The starting design is a 75-residue minibinder whose three helices lie against CD-NTase-associated protein 12/Pycsar effector protein TIR domain-containing protein, from Bacteroidota. All structures and binding effects described here are computed, not observed in experiments.

Target sequence, possibly a single domain of the protein: MSKYRQYYDEEEDENVDFTVFLIHGRSQEVHKIERFIKDELLFNAVLLQNSFSGKNIIDKFKDEIWYNASCAVAIMSPDDKLDNGNYRARQNVFYELGYCSGVFESYYDEDLENEPVIIIKEKSIDFQDVSDLLGVEYLSYTNGCIESTFIHLRKALNNLYEELGGEEEVE

Starting binder: SALRNQFEVLIEMGDEFYEAGDEEDIDRIVMIYKGTSKLLNRFEKTSSNSEAIERMKRQHEEFRERLPELIERFE

Folding the sequences together gives this model.
């Protein structure tokens, strides 16, 4: 029996064909974002955190970004306490953010008005020591209250969805 | 547009996997086919450019048609 039989089975019940990859650390609030994207915005969401070690999981992450994702939402939650009392997101979040940014730059015109990687940052996380992230726009939230970002997240994702749409015929 | 550009990049990557002919890349070719199916469906729903839609459909079908032959090589 061919292990590749799955390429014949294409039918799925789908939200709109626009897929948001969720980059996250340990926070369970990512599930609130996932439900909001799927149930309120009717987009697809991909969440892989349950297996974030080993080579197979890294390959799956890369394959999802390259071949399935339209954009990403990176959730920077207060997972690791620093010596100065501030917090930092898990290191996988930074790696995955950088990887996604590179992939989407290769796909999309550099003059997009809407960023294909949206950052949601908990207020206690300090970007001061990450020079590549200084000045980067983000949505801010207080731990436990990530729903406060939903109004702006809806705007950002809907704007991106429209910008990444099809094209009209030109005479 | 961004959809059309992503579609073209993915097809080009898939063509490179086809040319290499490695068994480990078959799953990636399948993912590319499914991903480009979603892009094409969305482009068709959001675009009035019927000529581009028809070109993408032909390109996508030609891409799909090469897969059974490649799979047979490893069975």
């Amino acid at each position: 029996m061919s292990k590749y039989r799955q390429y014949y089975d294409e039918e799925e019940d789908e939200n709109v064909d626009f897929t948001v990859f969720l980059i996250h650390g340990r926070s369970q609030e990512v599930h609130k974002i996932e439900r909001f994207i799927k149930d309120e915005l009717l987009f697809n969401a991909v969440l892989l955190q349950n297996s974030f070690s080993g080579k197979n999981i890294i390959d799956k992450f890369k394959d999802e970004i390259w071949y399935n994702a339209s954009c990403a939402v990176a959730i920077m939650s207060p997972d690791d306490k620093l010596d100065n009392g501030n917090y930092r997101a898990r290191q996988n979040v930074f790696y995955e953010l950088g990887y996604c940014s590179g992939v989407f730059e290769s796909y999309y015109d550099e003059d997009l008005e809407n960023e294909p990687v949206i950052i949601i940052k908990e207020k206690s996380i300090d970007f001061q020591d990450v020079s590549d992230l200084l000045g980067v726009e983000y949505l801010s939230y207080t731990n436990g209250c990530i729903e406060s970002t939903f109004i702006h997240l809806r705007k950002a994702l809907n704007n991106l969805y429209e910008e990444l749409g099809g094209e009209e015929e030109v005479e | 547009s961004a959809l059309r550009n992503q579609f073209e990049v993915l097809i080009e990557m898939g063509d490179e996997f086809y040319e290499a002919g490695d068994e480990e890349d078959i799953d990636r070719i399948v993912m590319i086919y499914k991903g480009t199916s979603k892009l094409l469906n969305r482009f068709e729903k959001t675009s009035s450019n019927s000529e581009a839609i028809e070109r993408m459909k032909r390109q996508h079908e030609e891409f799909r048609e090469r897969l059974p032959e490649l799979i047979e090589r490893f069975e």

The binder's first helix rests on target Y107 and Y108, and its first two helices share target Y67. The end of the second helix and the following loop meet target D17 and the stretch from Y161 to E169. The third helix touches target Y4 and Y7. This design is the first incumbent, and each mutant is built from and compared with the incumbent of the moment.

The first mutation is R to F at position 42, in the second helix. The arginine lies against target D17, F18 and Y161 and hydrogen-bonds to the backbone of Y161 and L164. The binder with F42 is predicted to underperform the incumbent by a wide margin, and no reliable bound arrangement emerges. A likely reason is that a phenyl ring offers no hydrogen bond to the target backbone.

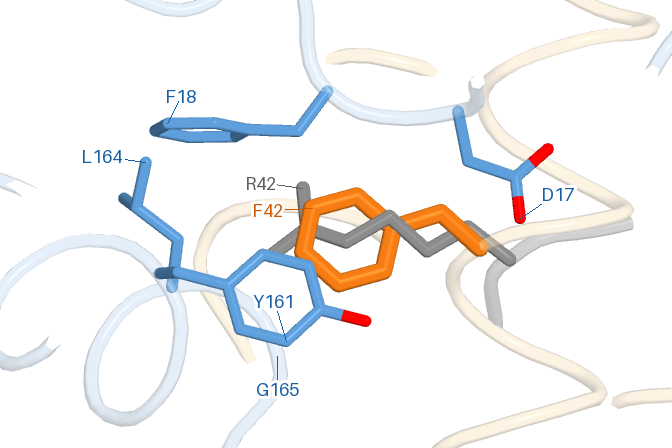
R to F at position 42, with the old side chain in gray, the new one in orange, and target D17, F18, Y161 and L164 in blue. Throughout, dashed lines are the polar contacts of just the one model drawn; the text follows the consensus of the predictions, so the two can differ.

Next is L to K at position 3, where the first helix touches target L164 and G165. If this lysine is introduced, binding is expected to weaken sharply. The binder's placement becomes uncertain, perhaps because a charged group is costly to shelter against the target's leucine.

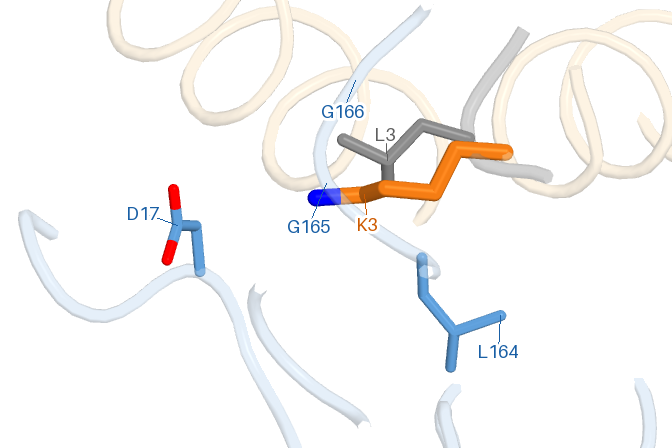
L to K at position 3, beside target L164 and G165.

A triple mutant combines Q to S at position 6, I to R at position 26 and Y to N at position 33. Binder Q6 rests on target Y107 and Y108, hydrogen-bonding to Y108 and the A69 backbone. Binder I26 touches target Y4, and binder Y33 touches target E10. For this variant, predicted binding strength shrinks greatly, leaving no dependable contacts. Serine is probably too short to reach glutamine's partners, though any of the mutations could be responsible.

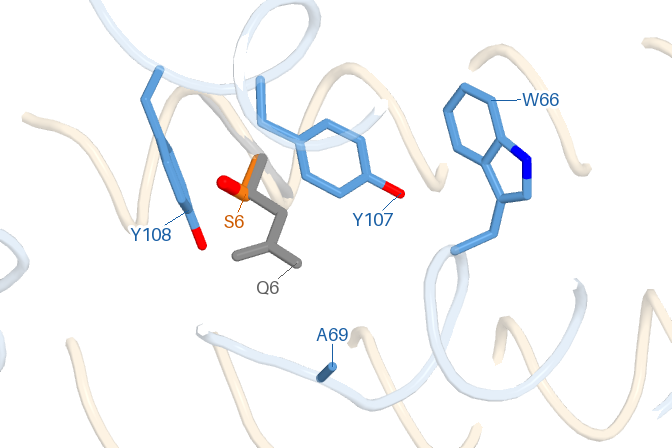
Q to S at position 6, overlaid on the incumbent's pose near target A69, Y107 and Y108.

The mutation I to L at position 32 alters a second-helix residue that leans on target Y67. The binder with L32 falls far below the incumbent in predicted binding and has no clear docking position. The two side chains match in size and are both hydrophobic, so isoleucine's branching may matter, either against the tyrosine or within the binder.

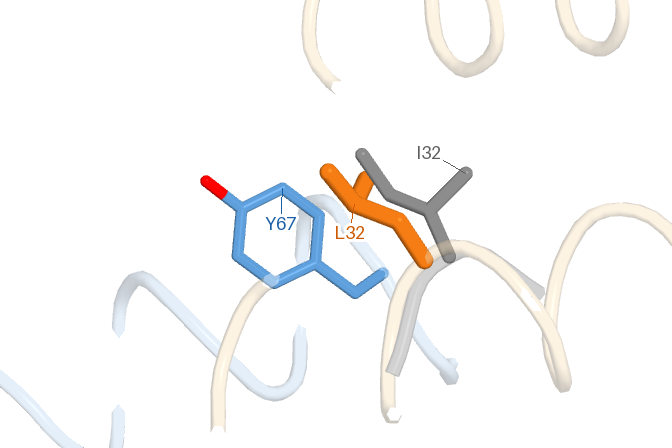
I to L at position 32, next to target Y67.

With Q to Y at position 6, a ring replaces the amide that links target Y108 to the A69 backbone. If this tyrosine is introduced, modelled binding drops steeply, and the complex is poorly defined. A broad, rigid ring may be unable to follow glutamine's path past the target's tyrosines.

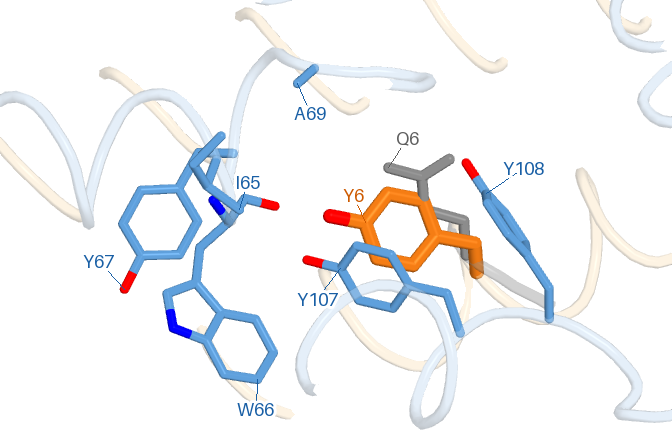
Q to Y at position 6, overlaid on the incumbent's pose among target W66, A69, Y107 and Y108.

Another mutant carries E to L at position 23, I to M at position 26 and R to K at position 42. These second-helix residues supply, respectively, a salt bridge to target K3, contact with target Y4, and hydrogen bonds to the target backbone at Y161 and L164. For this variant, computed binding strength shrinks. No trustworthy structure explains why, but losing the salt bridge and shortening the hydrogen-bond donor are both plausible costs.

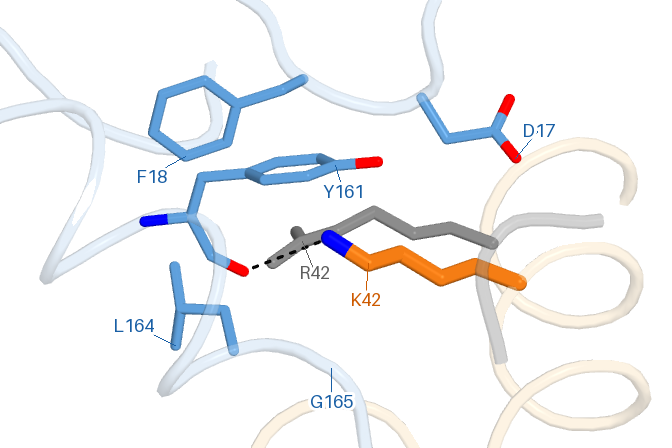
R to K at position 42, near target D17, Y161 and L164.

The next combination is I to V at position 26, K to S at position 34 and R to Q at position 42. Binder I26 meets target Y4, binder K34 only grazes target Q6, and binder R42 spans target D17, F18, Y161 and L164. The mutant is predicted to underperform the incumbent. Its V26 still touches target Y4, now joined by binder D27 and V30, while S34 has no lasting partner. Binder Q42 stays against target D17 and Y161 without the backbone hydrogen bonds, and the third helix loses target Y7. These losses may outweigh the gains.

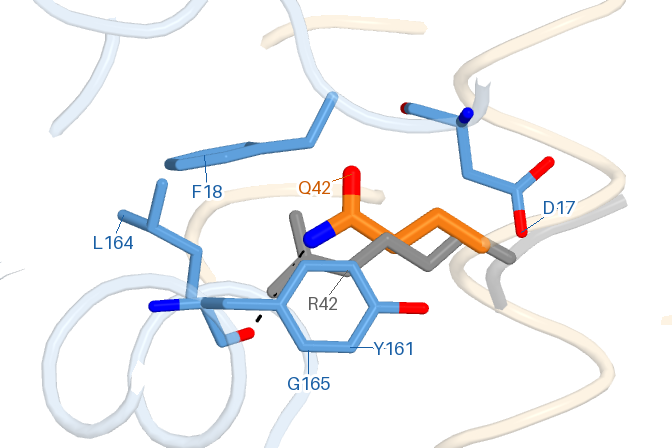
R to Q at position 42, with target D17, F18 and Y161.

Also in the second helix are I to N at position 26, I to S at position 32 and K to S at position 38. The original residues touch target Y4, Y67 and D17, respectively. If these mutations are introduced, binding is predicted to weaken greatly, with no settled placement. Small polar groups probably cover the tyrosines poorly, although the individual effects cannot be separated.

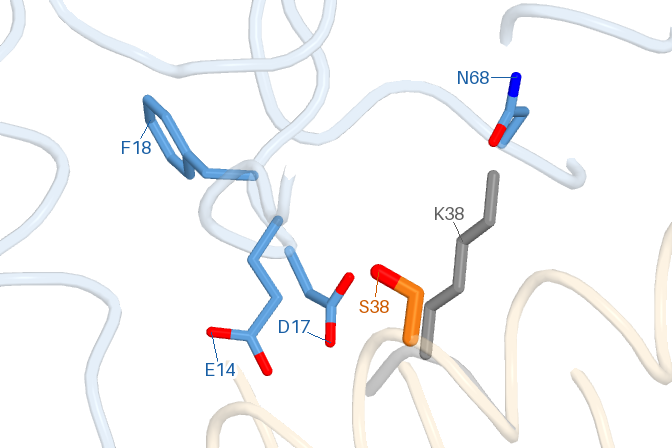
K to S at position 38, near target D17 and N68.

The mutation Q to G at position 6 removes the side chain that reaches target A69, Y107 and Y108. For the glycine variant, expected binding strength shrinks drastically. Its contacts cannot be assigned, but glycine presumably leaves a gap and may also loosen the first helix.

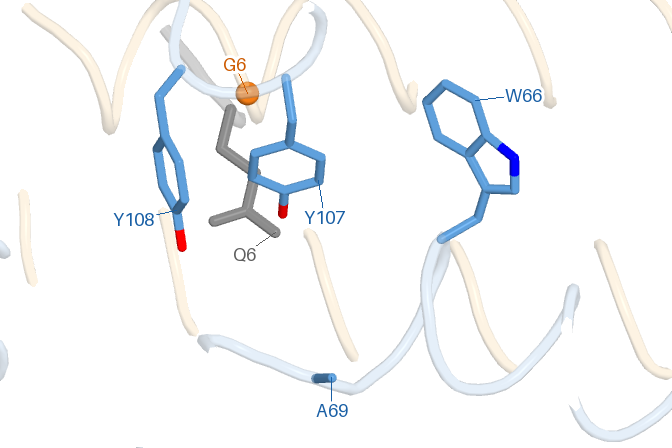
Q to G at position 6, facing target A69, Y107 and Y108.

One turn along that helix, V to I at position 9 changes a residue resting on target Y107. The binder with I9 is predicted to outbind the incumbent by a large margin and takes its place. Isoleucine keeps the same partner, binder N5 gains a hydrogen bond to the target S106 backbone, and binder L67 and I71 shift from target Y7 to Y8. The extra carbon may fill the space against Y107 more snugly and adjust how the whole binder sits.

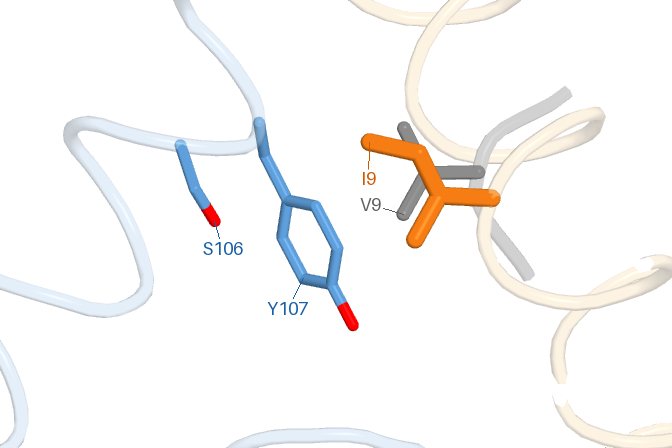
V to I at position 9, beside target S106 and Y107.

On this background come R to F at position 28 and T to L at position 46. Binder R28 forms a salt bridge with target D63 and lies against Y67, while binder T46 now hydrogen-bonds to the target G165 backbone. If both mutations are introduced, computed binding weakens severely and the bound geometry is unresolved. Neither new side chain can make those polar interactions, which suggests that hydrophobic bulk is a poor substitute at one or both sites.

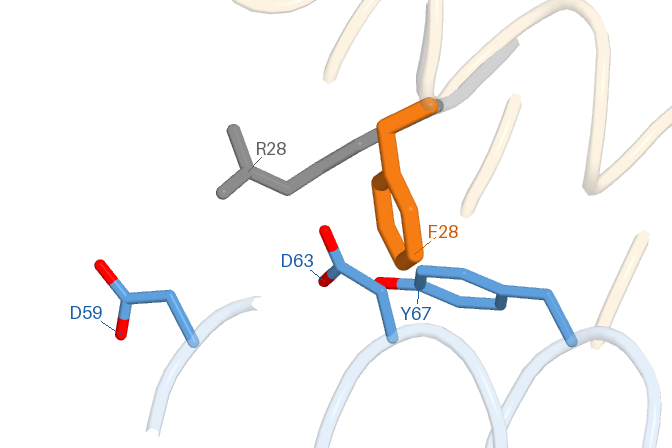
R to F at position 28, overlaid on the incumbent's pose near target D63 and Y67.

A further mutant joins R to W at position 42, L to Q at position 67 and E to D at position 75. In the incumbent, R42 contacts target D17 and Y161, L67 touches target Y8, and E75 hydrogen-bonds to target S2. For this variant, predicted binding strength falls a long way, and no convincing complex forms. Tryptophan may be too bulky, but reduced hydrophobicity at 67 or shorter reach at 75 could contribute.

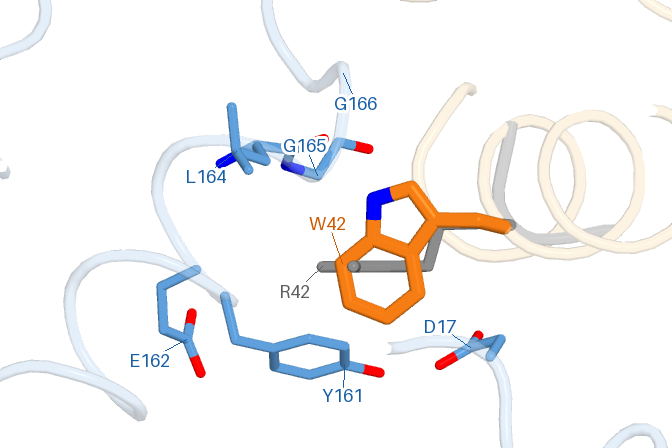
R to W at position 42, overlaid on the incumbent's pose beside target D17, Y161 and L164.

The mutation Q to P at position 6 replaces a glutamine that, in this incumbent, leans on target Y107. The binder with P6 is expected to underperform the incumbent badly and cannot be placed with certainty. Proline lacks both glutamine's reach and a backbone amide hydrogen, so it may disturb the helix as well as the contact.

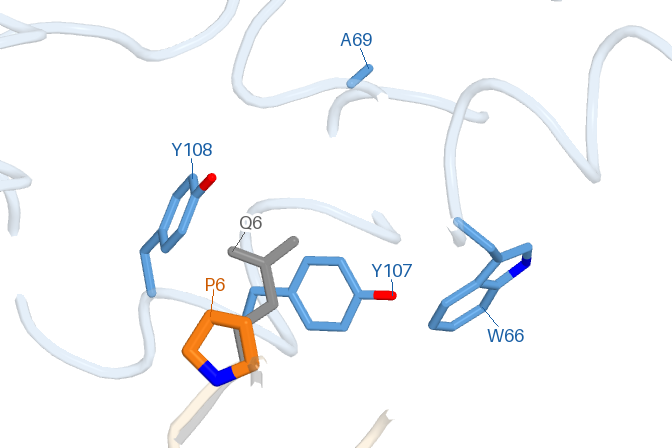
Q to P at position 6, overlaid on the incumbent's pose near target Y107 and Y108.

At the binder's amino terminus, S to N at position 1 changes a residue that merely brushes target G166. If asparagine is introduced, predicted binding stays about the same, and the incumbent is retained. Binder N1 hydrogen-bonds to the target G165 backbone and touches E167. Binder N41 and R42 gain hydrogen bonds to target D17 and L164, respectively, while binder N5 loses its bond to target S106. Exposed hydrogen bonds may add little because they replace bonds to water.

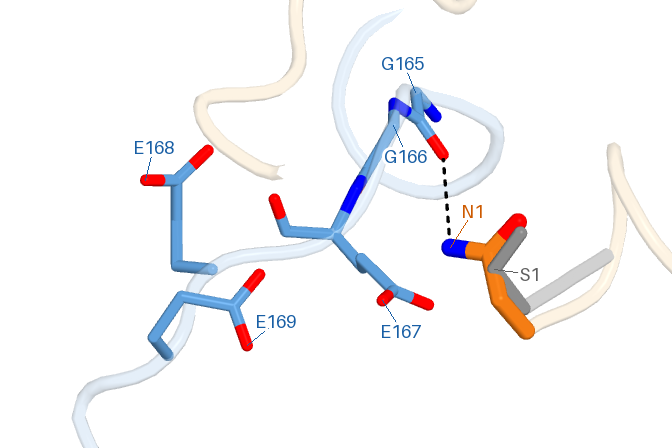
S to N at position 1, alongside target G165, G166 and E167.

The next pair is L to F at position 3 and N to S at position 41. Binder L3 sits on target L164 and G165, whereas binder N41 has no consistent partner. For this variant, modelled binding strength shrinks. Binder F3 keeps target L164 but loses G165, S41 remains unengaged, and binder R4 gains a salt bridge to target E171. The ring may fit less closely than leucine, though an effect of the serine cannot be excluded.

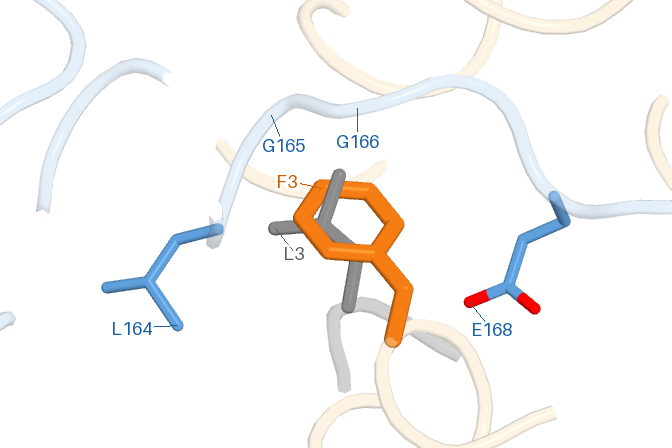
L to F at position 3, near target L164 and G165.

In the middle of the second helix come M to Q at position 31 and K to N at position 34. Binder M31 contacts target D63, E64 and Y67, and binder K34 now forms a salt bridge with target E12. The binder with both mutations is predicted to outbind the incumbent, so they are carried forward with I9. Binder Q31 hydrogen-bonds to target D63 while staying on Y67, and binder N34 bonds to the target Y7 backbone. Elsewhere, binder N41 and R42 gain hydrogen bonds to target D17, although binder F17 leaves target Y67. Neutral amides may suit this partly polar surface, but the credit belongs to the pair.

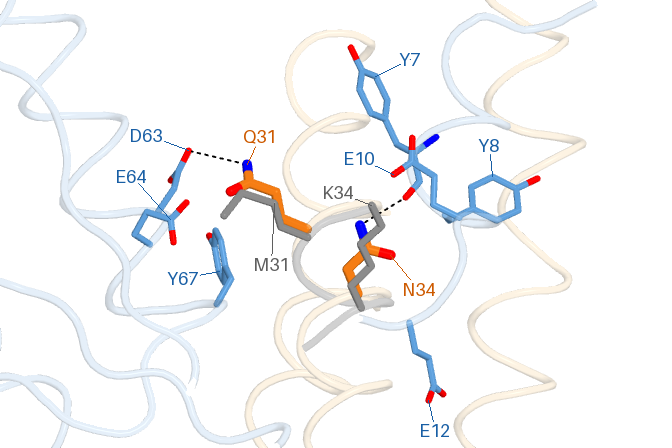
M to Q at position 31 and K to N at position 34, with target Y7, E12, D63 and Y67.

A mutant spanning all three helices has Q to R at position 6, R to H at position 42 and P to D at position 68. Binder Q6 contacts target Y107 and Y108. Binder R42 lies against target D17, F18 and Y161, hydrogen-bonding to S70 and the backbone of D17 and L164. Binder P68 hardly reaches target Y8. If these mutations are introduced, binding is predicted to improve, and this mutant becomes the incumbent.

Binder R6 keeps both tyrosine contacts and hydrogen-bonds to the target backbone at I65, W66 and A69, as befits a long side chain tipped with donors. Binder H42 nestles among target D17, F18, Y161 and L164 and bonds to the Y161 backbone, while binder D68 hydrogen-bonds to target Y8. Some contacts disappear, including the bond from binder Q31 to target D63. This comparison alone cannot tell which mutation helps.

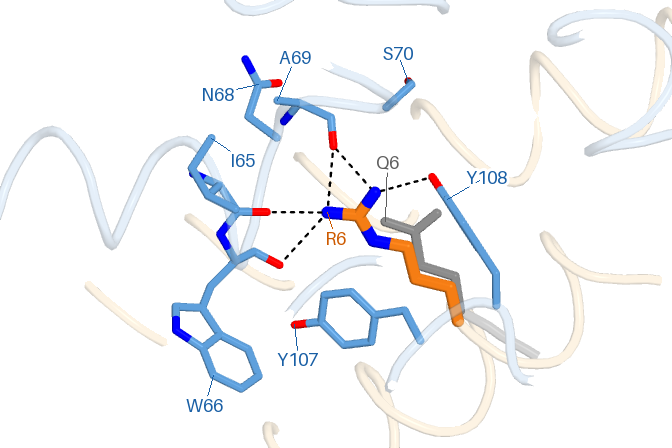
Q to R at position 6, among target I65, W66, A69, Y107 and Y108.

The mutation H to R at position 42 restores the original residue where histidine touches target D17, F18, Y161 and L164. For this variant, predicted binding strength shrinks greatly, so H42 stays. Arginine keeps target D17 and Y161, including the Y161 backbone bond, but loses F18 and L164. Binder A2 also parts from target L164, and binder L3 loses its backbone hydrogen bond there. This single change shows that histidine matters in this background, probably because its compact ring fits the site while letting the first helix draw close.

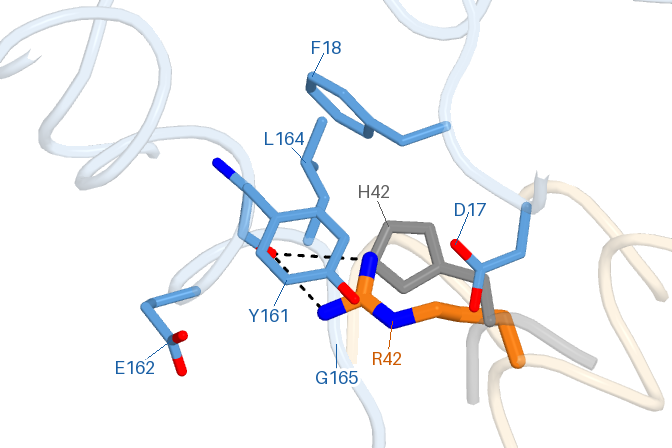
H to R at position 42, with target D17, F18, Y161 and L164.

The best design overall carries R6, I9, Q31, N34, H42 and D68. It has a well-defined modelled interface and is predicted to bind far better than the starting design.

Final binder: SALRNRFEILIEMGDEFYEAGDEEDIDRIVQIYNGTSKLLNHFEKTSSNSEAIERMKRQHEEFRERLDELIERFE

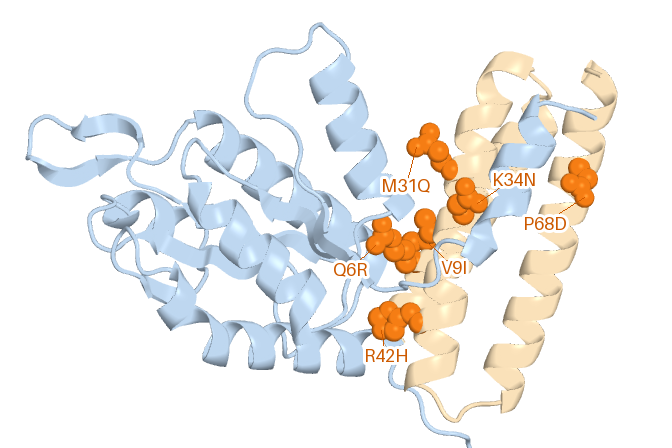
The whole final complex, with the target in pale blue, the binder in pale orange, and side chains that differ from the start as orange spheres.

Against this target, the predictions favor closely fitted aliphatic side chains at the binder's hydrophobic contacts: leucine at 3 against target L164 and G165, isoleucine at 9 against target Y107, and isoleucine at 32 against target Y67. Where the target offers backbone groups, they favor hydrogen-bonding side chains of suitable size. Binder position 6 calls for a long, flexible donor, glutamine or arginine, and position 42 does best with histidine, which combines a small ring with polar atoms. Support for binder R28, T46, Q31, N34 and D68 is less direct, because each changes only alongside other mutations.

The predictions argue against lysine at binder position 3, against glycine, proline or tyrosine at 6, and against phenylalanine at 42. Even leucine for isoleucine at 32 is costly, while extra contacts at position 1 bring no clear benefit. What they favor is a precise match of shape and hydrogen bonding around target Y67, around Y107 and Y108, and in the site formed by target D17, F18, Y161 and L164.